# Mutating a helical minibinder against chorismate mutase

The target is chorismate mutase from Erysipelotrichaceae.

Target sequence: MATRLDLDRLAIDEIDARLAELFEKRFEVVRDIIDYKVENRLPILDSSREKQIIETNVSRIQDDDIRVYFRKLYADMLDLSREFQDDILREK

Starting binder: SELKRQIAETEALLAADEAEEAGYMGQLVDLRKQGASDEEFDAVYSKHKAVALEGIADRRRLVELDYQLEQEEAQ

A model of the two together, with the target as the first chain:
């Protein structure tokens, strides 16, 4: 017999699968972005763009209690995205 | 306010990090076009990486300062 906790874990598992898929897709796009930056001698860090990305996506979160956590997560993801670009740059 | 001053200072540091990265990107691209050794490339790459890490630290500082300012203005 499934508990409410069991059902919540199944729901989280499904959500996590979608998150992993989107994370991978985002980083596939980032590969193309670093190729472009190298071709055009652009810096990996684009501080104004990152500010815009954070503001835009944080505004999508309607629950104030959740929004602060999303801001932290998205800032970390952008840091990881730049680290991924740095690693690719070294291999070029 | 003091927080607003610190935010502006940190934004300036982040902009400086970006400008330094642009300089190193140009050097790294030139080294590959010139057929420079992996050792010469890595020497410049290490400097680029150090600035990239500064950019991460500056971004994290800015996020914390923005959060503190929001809390102050909400009271």
């Amino acid at each position: 017999m499934a508990t409410r906790l069991d059902l919540d874990r199944l729901a989280i598992d499904e959500i996590d699968a979608r998150l992993a898929e989107l994370f991978e897709k985002r980083f596939e796009v980032v590969r193309d972005i670093i190729d472009y930056k190298v071709e055009n001698r652009l810096p990996i860090l684009d501080s104004s763009r990152e500010k815009q990305i954070i503001e835009t996506n944080v505004s999508r979160i309607q629950d104030d209690d959740i929004r602060v956590y999303f801001r932290k997560l998205y800032a970390d993801m952008l840091d990881l995205s730049r680290e991924f670009q740095d690693d690719i740059l070294r291999e070029k | 306010s003091e927080l607003k001053r610190q935010i502006a200072e940190t934004e300036a540091l982040l902009a400086a990090d970006e400008a330094e990265e642009a300089g190193y990107m140009g050097q790294l691209v030139d080294l590959r076009k010139q057929g420079a050794s992996d050792e010469e490339f890595d020497a410049v790459y290490s400097k680029h990486k150090a600035v990239a890490l500064e950019g991460i630290a500056d971004r994290r500082r800015l996020v914390e300062l923005d959060y503190q300012l929001e809390q102050e203005e909400a009271q």

All structures and outcomes here are model predictions; none comes from an experiment.

## Design 1: Asp17Phe and Tyr45Asp

With Asp17Phe and Tyr45Asp, the binder scores far below the starting design, which remains the incumbent. The variant cannot be placed reliably on the target. Asp17 only grazes target Leu45, but Tyr45 lies against target Asp86 and Arg90. An aspartate there removes the ring and may repel Asp86, although either mutation could be responsible.

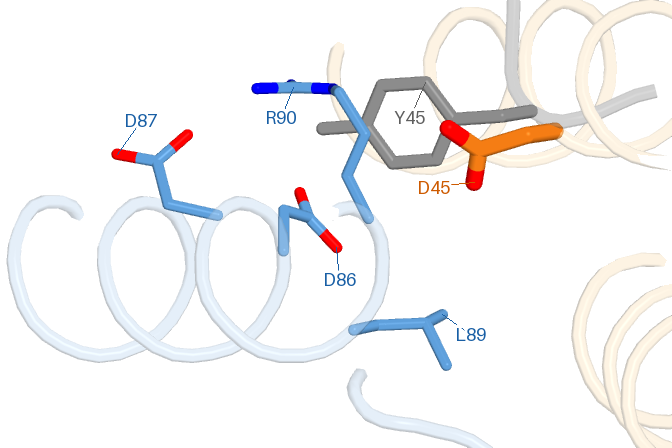
Tyr45Asp near target Asp86 and Arg90, with the old side chain gray, the new one orange and target residues blue. The close-ups each come from a single predicted structure, whose polar contacts are dashed; the text goes by what most predictions agree on, which may be fewer bonds.

## Design 2: Gly26Ser and Arg59Met

Together, Gly26Ser and Arg59Met are predicted to boost binding, and both carry forward. Ser26 keeps the backbone hydrogen bond to target Arg41 and adds another. Met59 trades arginine's polar bonds to target Ser47 and Glu50 for packing against both and Lys51. Methionine plausibly suits the aliphatic stems of these charged residues, but the mutations' contributions cannot be separated.

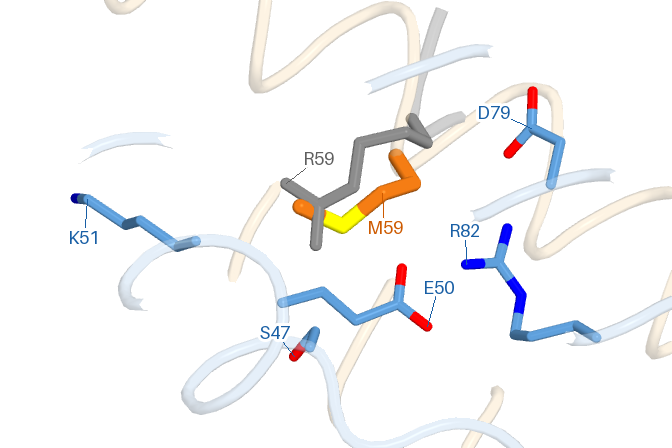
Arg59Met beside target Ser47, Glu50 and Lys51.

## Design 3: Glu21Leu and Phe41Tyr

Glu21Leu with Phe41Tyr leaves predicted affinity about the same, so the incumbent stays. Leu21 still touches target Leu45 but cannot make glutamate's hydrogen bonds to the backbone there and at Ile44. Tyr41 gains one to the backbone of target Leu89, so loss and gain may cancel.

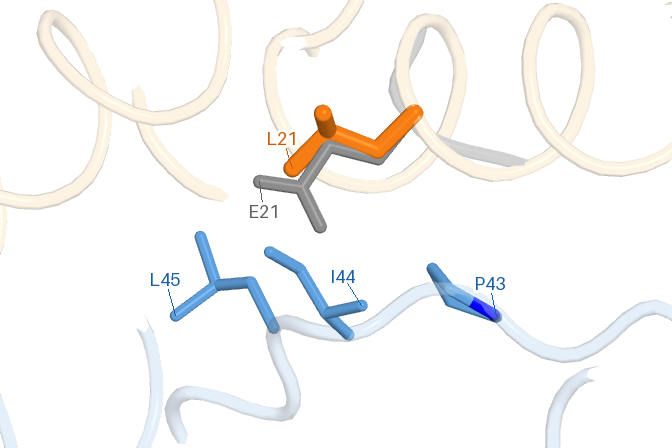
Glu21Leu against target Pro43, Ile44 and Leu45.

## Design 4: Arg32Leu and Ala52Val

Predicted affinity is lower with Arg32Leu and Ala52Val, and neither is kept. Leu32 preserves packing against target Lys92 but forfeits the hydrogen bond to its backbone. Val52 merely brushes target Leu45 and Asp86, apparently offering little in return.

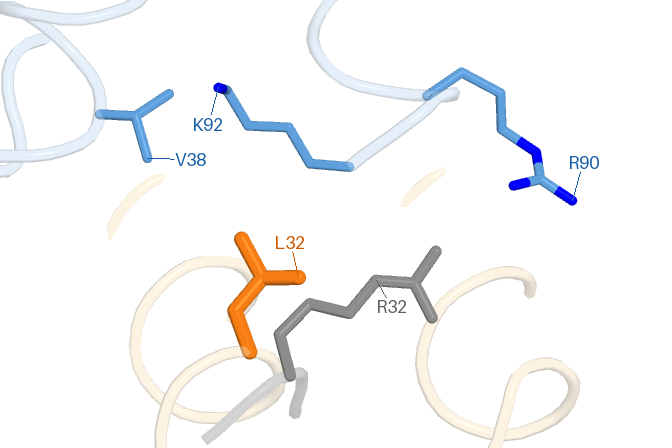
Arg32Leu with target Val38, Arg90 and Lys92.

## Design 5: Leu14Gln and Glu21Arg

The pairing of Leu14Gln and Glu21Arg scores far below the incumbent, and no trustworthy complex emerges. In the incumbent, Leu14 rests on target Ser47, while Glu21 hydrogen-bonds to the target's loop backbone at Ile44 and Leu45. Design 3 tolerates losing those bonds, so I suspect arginine's length and charge, or the more polar residue at binder position 14.

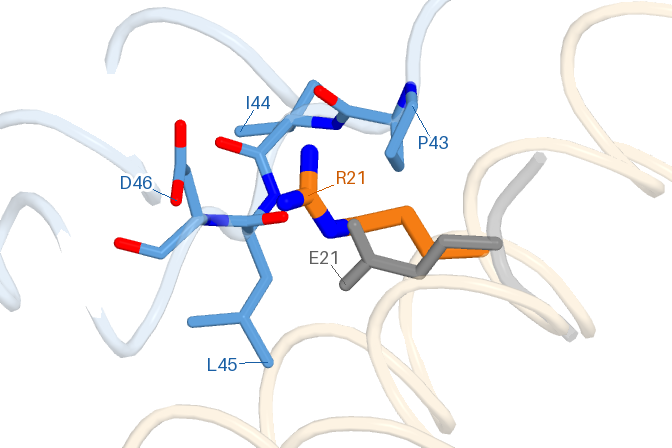
Glu21Arg, overlaid on the earlier design's pose, beside target Pro43 through Asp46.

## Design 6: Glu11Gln and Met59Val

Combining Glu11Gln with Met59Val is predicted to diminish binding sharply. Neutral Gln11 loses the salt bridge to target Lys51, and short, branched Val59 hardly reaches the surface that methionine covers. Both mutations withdraw contacts from the same lysine, which may explain the size of the drop.

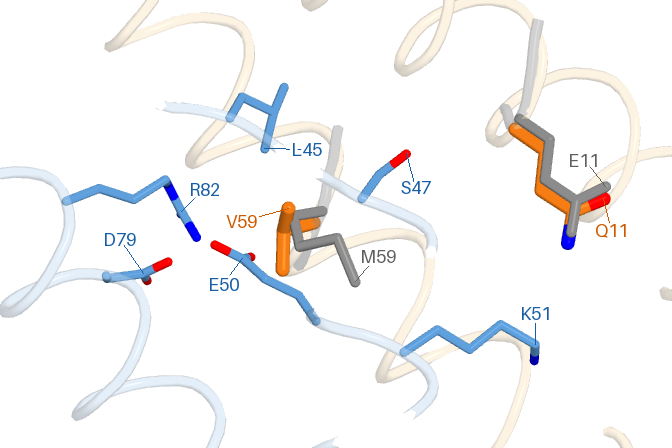
Met59Val and Glu11Gln around target Ser47, Glu50 and Lys51.

## Design 7: Phe41Tyr and Arg60Gln

A design carrying Phe41Tyr and Arg60Gln scores above the incumbent and replaces it. Tyr41 retains the ring's contact with target Arg90 and again bonds to the Leu89 backbone. Gln60 replaces salt bridges to target Asp76 and Asp79 with hydrogen bonds and packs against Asp79. This acidic patch seems content with a neutral polar partner, though neither mutation is tested alone.

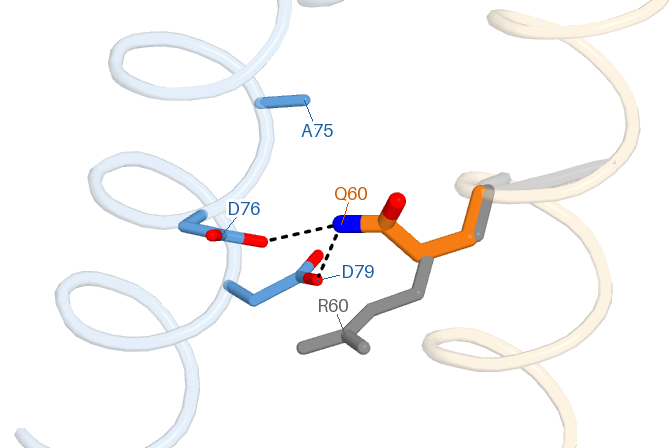
Arg60Gln facing target Ala75, Asp76 and Asp79.

## Design 8: Leu14Met and Ala52Leu

Leu14Met plus Ala52Leu gives a much lower predicted affinity. Met14 sits on target Ser47 just as leucine does. Leu52 presses against target Ile44, Leu45 and Asp86, where alanine makes almost no contact. Meanwhile, binder Met25 loses target Ile44 and binder Tyr41 loses its packing with Arg90, suggesting that the added bulk displaces neighbouring contacts.

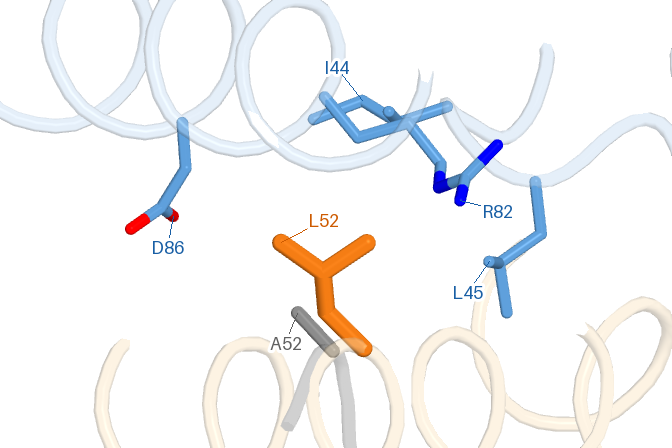
Ala52Leu among target Ile44, Leu45, Arg82 and Asp86.

## Design 9: Tyr45Phe and Ile56Ser

Predicted affinity is higher with Tyr45Phe and Ile56Ser, making this the new incumbent. Phe45 gives up a hydrogen bond to the backbone of target Asp86, but packs against Leu89 as well as Asp86 and Arg90. Ser56 exchanges isoleucine's contacts with target Asp79 and Glu83 for a hydrogen bond to Arg82. The gain could come from a better-seated ring, a polar residue facing a charged surface, or both.

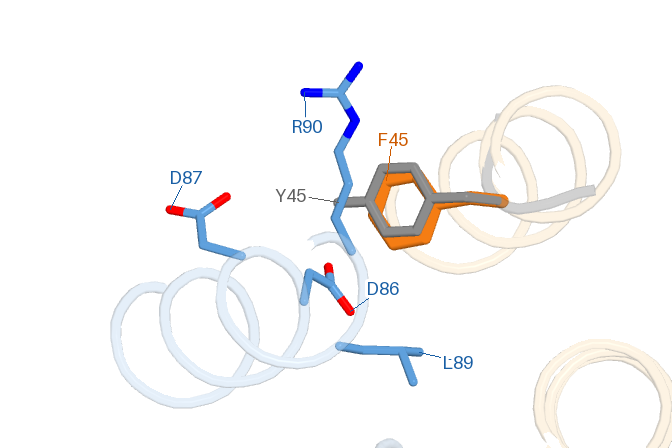
Tyr45Phe alongside target Asp86, Leu89 and Arg90.

## Design 10: Phe45Tyr and Ala52Leu

With Phe45Tyr and Ala52Leu, the binder scores far below the incumbent. Tyr45 hydrogen-bonds to target Asp86 but leaves Leu89. Leu52 again meets target Ile44 and Asp86, while binder His48 and Lys49 lose their polar bonds to that aspartate. Earlier incumbents tolerate Tyr45, whereas both Leu52 designs fall steeply, so crowding by leucine is the likelier cause.

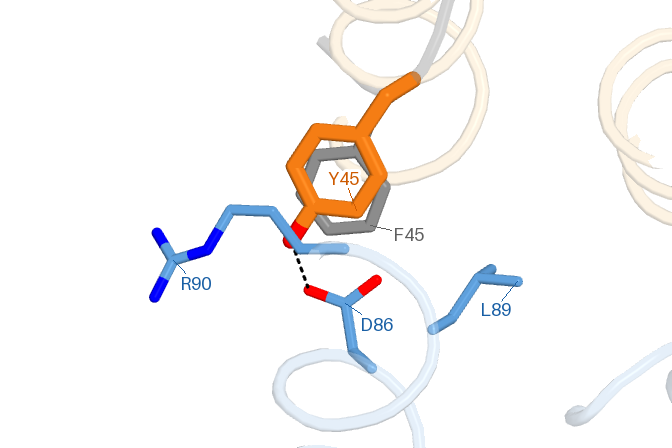
Phe45Tyr next to target Asp86, Leu89 and Arg90.

## Design 11: Glu18Trp and Arg32Trp

Introducing Glu18Trp and Arg32Trp is predicted to diminish binding greatly, and the binder's placement becomes uncertain. In the incumbent, Glu18 hydrogen-bonds to both the side chain and backbone of target Ser47, and Arg32 bonds to the backbone of target Lys92. Bulky indoles probably cannot reproduce those interactions.

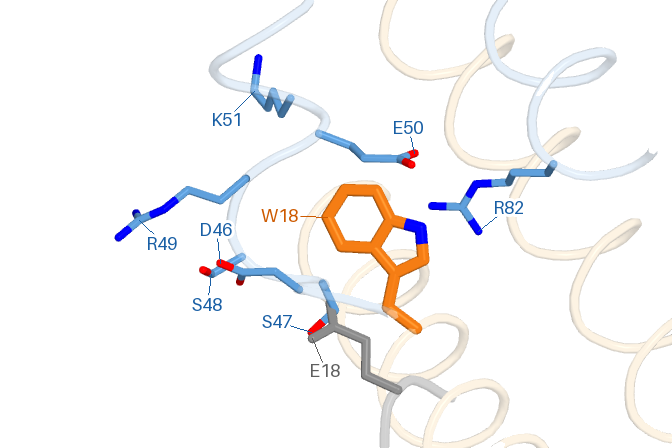
Glu18Trp near target Asp46, Ser47 and Ser48.

## Design 12: Ala22Lys and Gln68Met

Ala22Lys with Gln68Met scores about level with the incumbent and is not adopted. Lys22 stays against target Pro43 and bonds to the Arg41 backbone, but binder Ser26 loses a hydrogen bond to the same arginine, perhaps an even trade. Binder position 68 makes no lasting target contact with either side chain.

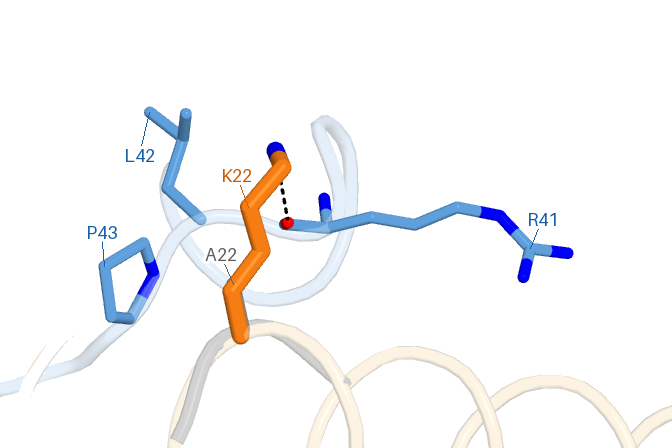
Ala22Lys beside target Arg41, Leu42 and Pro43.

## Design 13: Leu28His and Gln60Ala

Leu28His and Gln60Ala together lower predicted affinity. His28 maintains contact with target Leu89, though it is a more polar partner for that hydrophobic side chain. Ala60 abandons the hydrogen bonds to target Asp76 and Asp79. Either change could account for the decline.

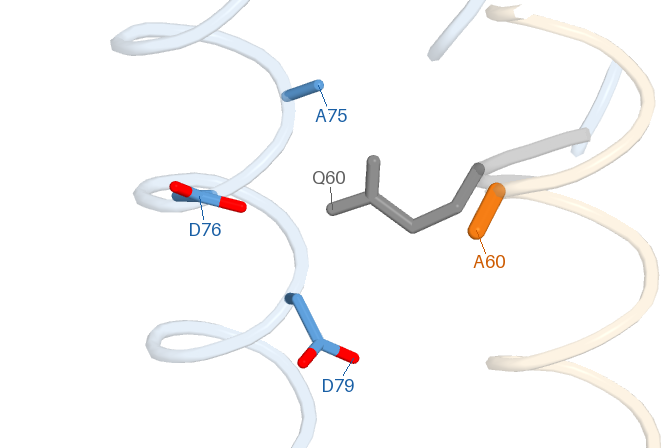
Gln60Ala opposite target Ala75, Asp76 and Asp79.

## Design 14: Phe45Glu and Val63Tyr

The variant with Phe45Glu and Val63Tyr scores below the incumbent. Glu45 swaps aromatic packing for a salt bridge to target Arg90, and binder Leu28, Tyr41 and His48 all lose contacts with target Leu89. Tyr63 keeps target Ala75 and leaves Arg71, reaching Ile54 and hydrogen-bonding to Glu50. These additions seem not to repay the losses around Leu89.

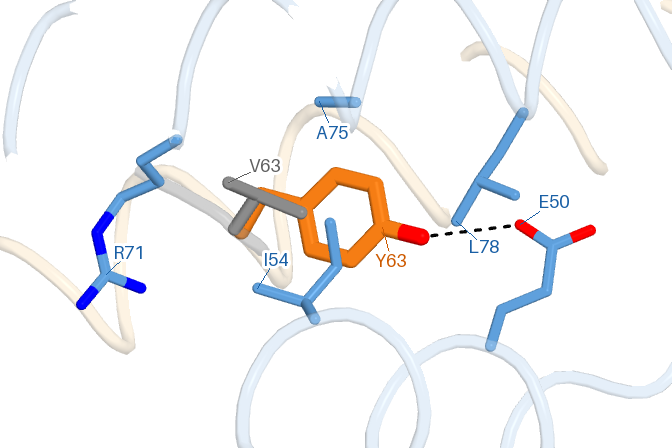
Val63Tyr among target Glu50, Ile54, Arg71 and Ala75.

## Design 15: Gly55Ala and Leu62Asp

Predicted affinity is essentially unchanged by Gly55Ala and Leu62Asp, so the incumbent stands. Ala55, like glycine, only skims target Leu45. Asp62 turns a glancing contact with target Lys51 into a salt bridge, but binder Glu11 and Asp66 already pair with that lysine, so another acid may be redundant.

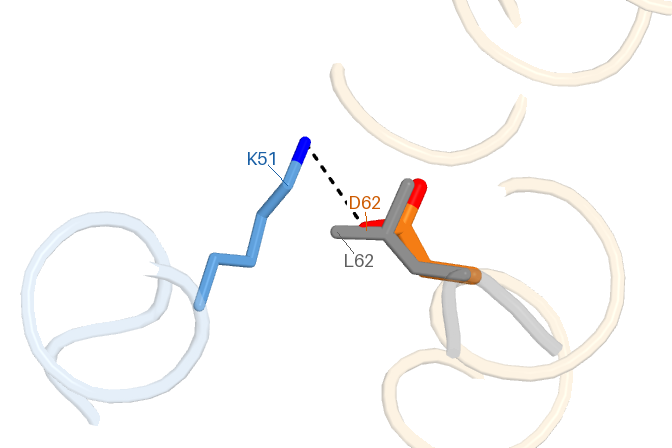
Leu62Asp next to target Lys51.

## Design 16: Glu11Trp and Lys33Gln

Glu11Trp with Lys33Gln scores on a par with the incumbent, and neither carries forward. Trp11 replaces the salt bridge to target Lys51 with packing across Ser47, Ser48 and Lys51. Gln33 removes a positive charge near target Arg41 and hydrogen-bonds to it. Both may be neutral, or their effects may offset.

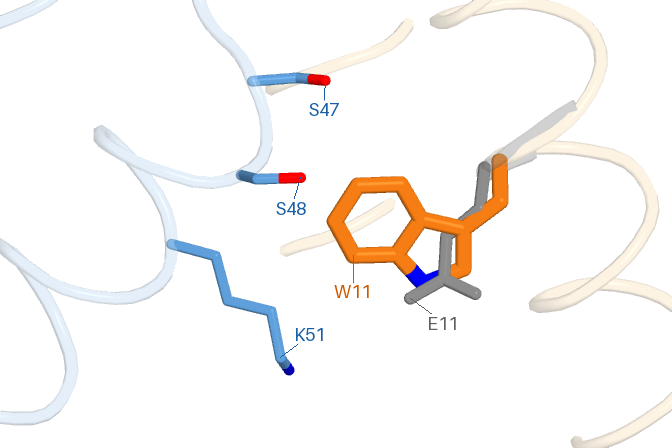
Glu11Trp with target Ser47, Ser48 and Lys51.

## The overall result

Design 9 is the best, scoring far above the start with a confidently predicted interface. It carries Gly26Ser, Phe41Tyr, Tyr45Phe, Ile56Ser, Arg59Met and Arg60Gln.

Final binder: SELKRQIAETEALLAADEAEEAGYMSQLVDLRKQGASDEEYDAVFSKHKAVALEGSADMQRLVELDYQLEQEEAQ

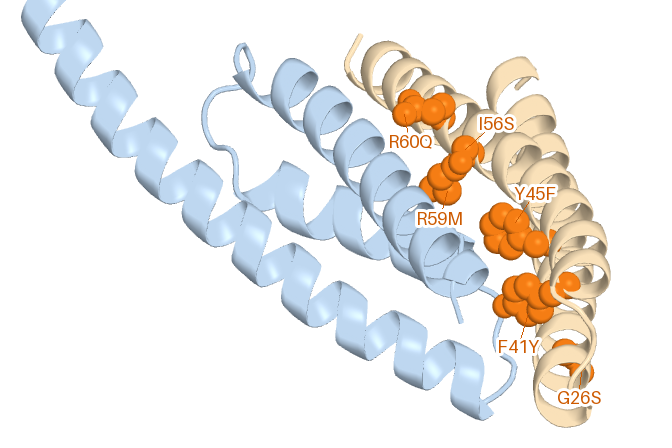
The final complex, with the target pale blue, the binder pale orange and side chains that differ from the start as orange spheres.

## What this target wants

Because the mutations come in pairs, individual preferences are inferences. On the binder's first helix, the predictions favor hydrogen-bonding partners for the target stretch from Arg41 to Ser47, notably Glu18 and Ser26. They also favor keeping binder Arg32 against target Lys92.

On the second helix, they favor aromatic rings at positions 41 and 45 against target Leu89 and Arg90, and a long, flexible hydrophobic residue at 59 across target Ser47, Glu50 and Lys51. Neutral polar side chains at 56 and 60 suit the charged face formed by target Asp76, Asp79 and Arg82.

The predictions argue against enlarging binder Ala52, placing an acid at 45, shortening Met59 or Gln60, or introducing tryptophan at 18 or arginine at 21.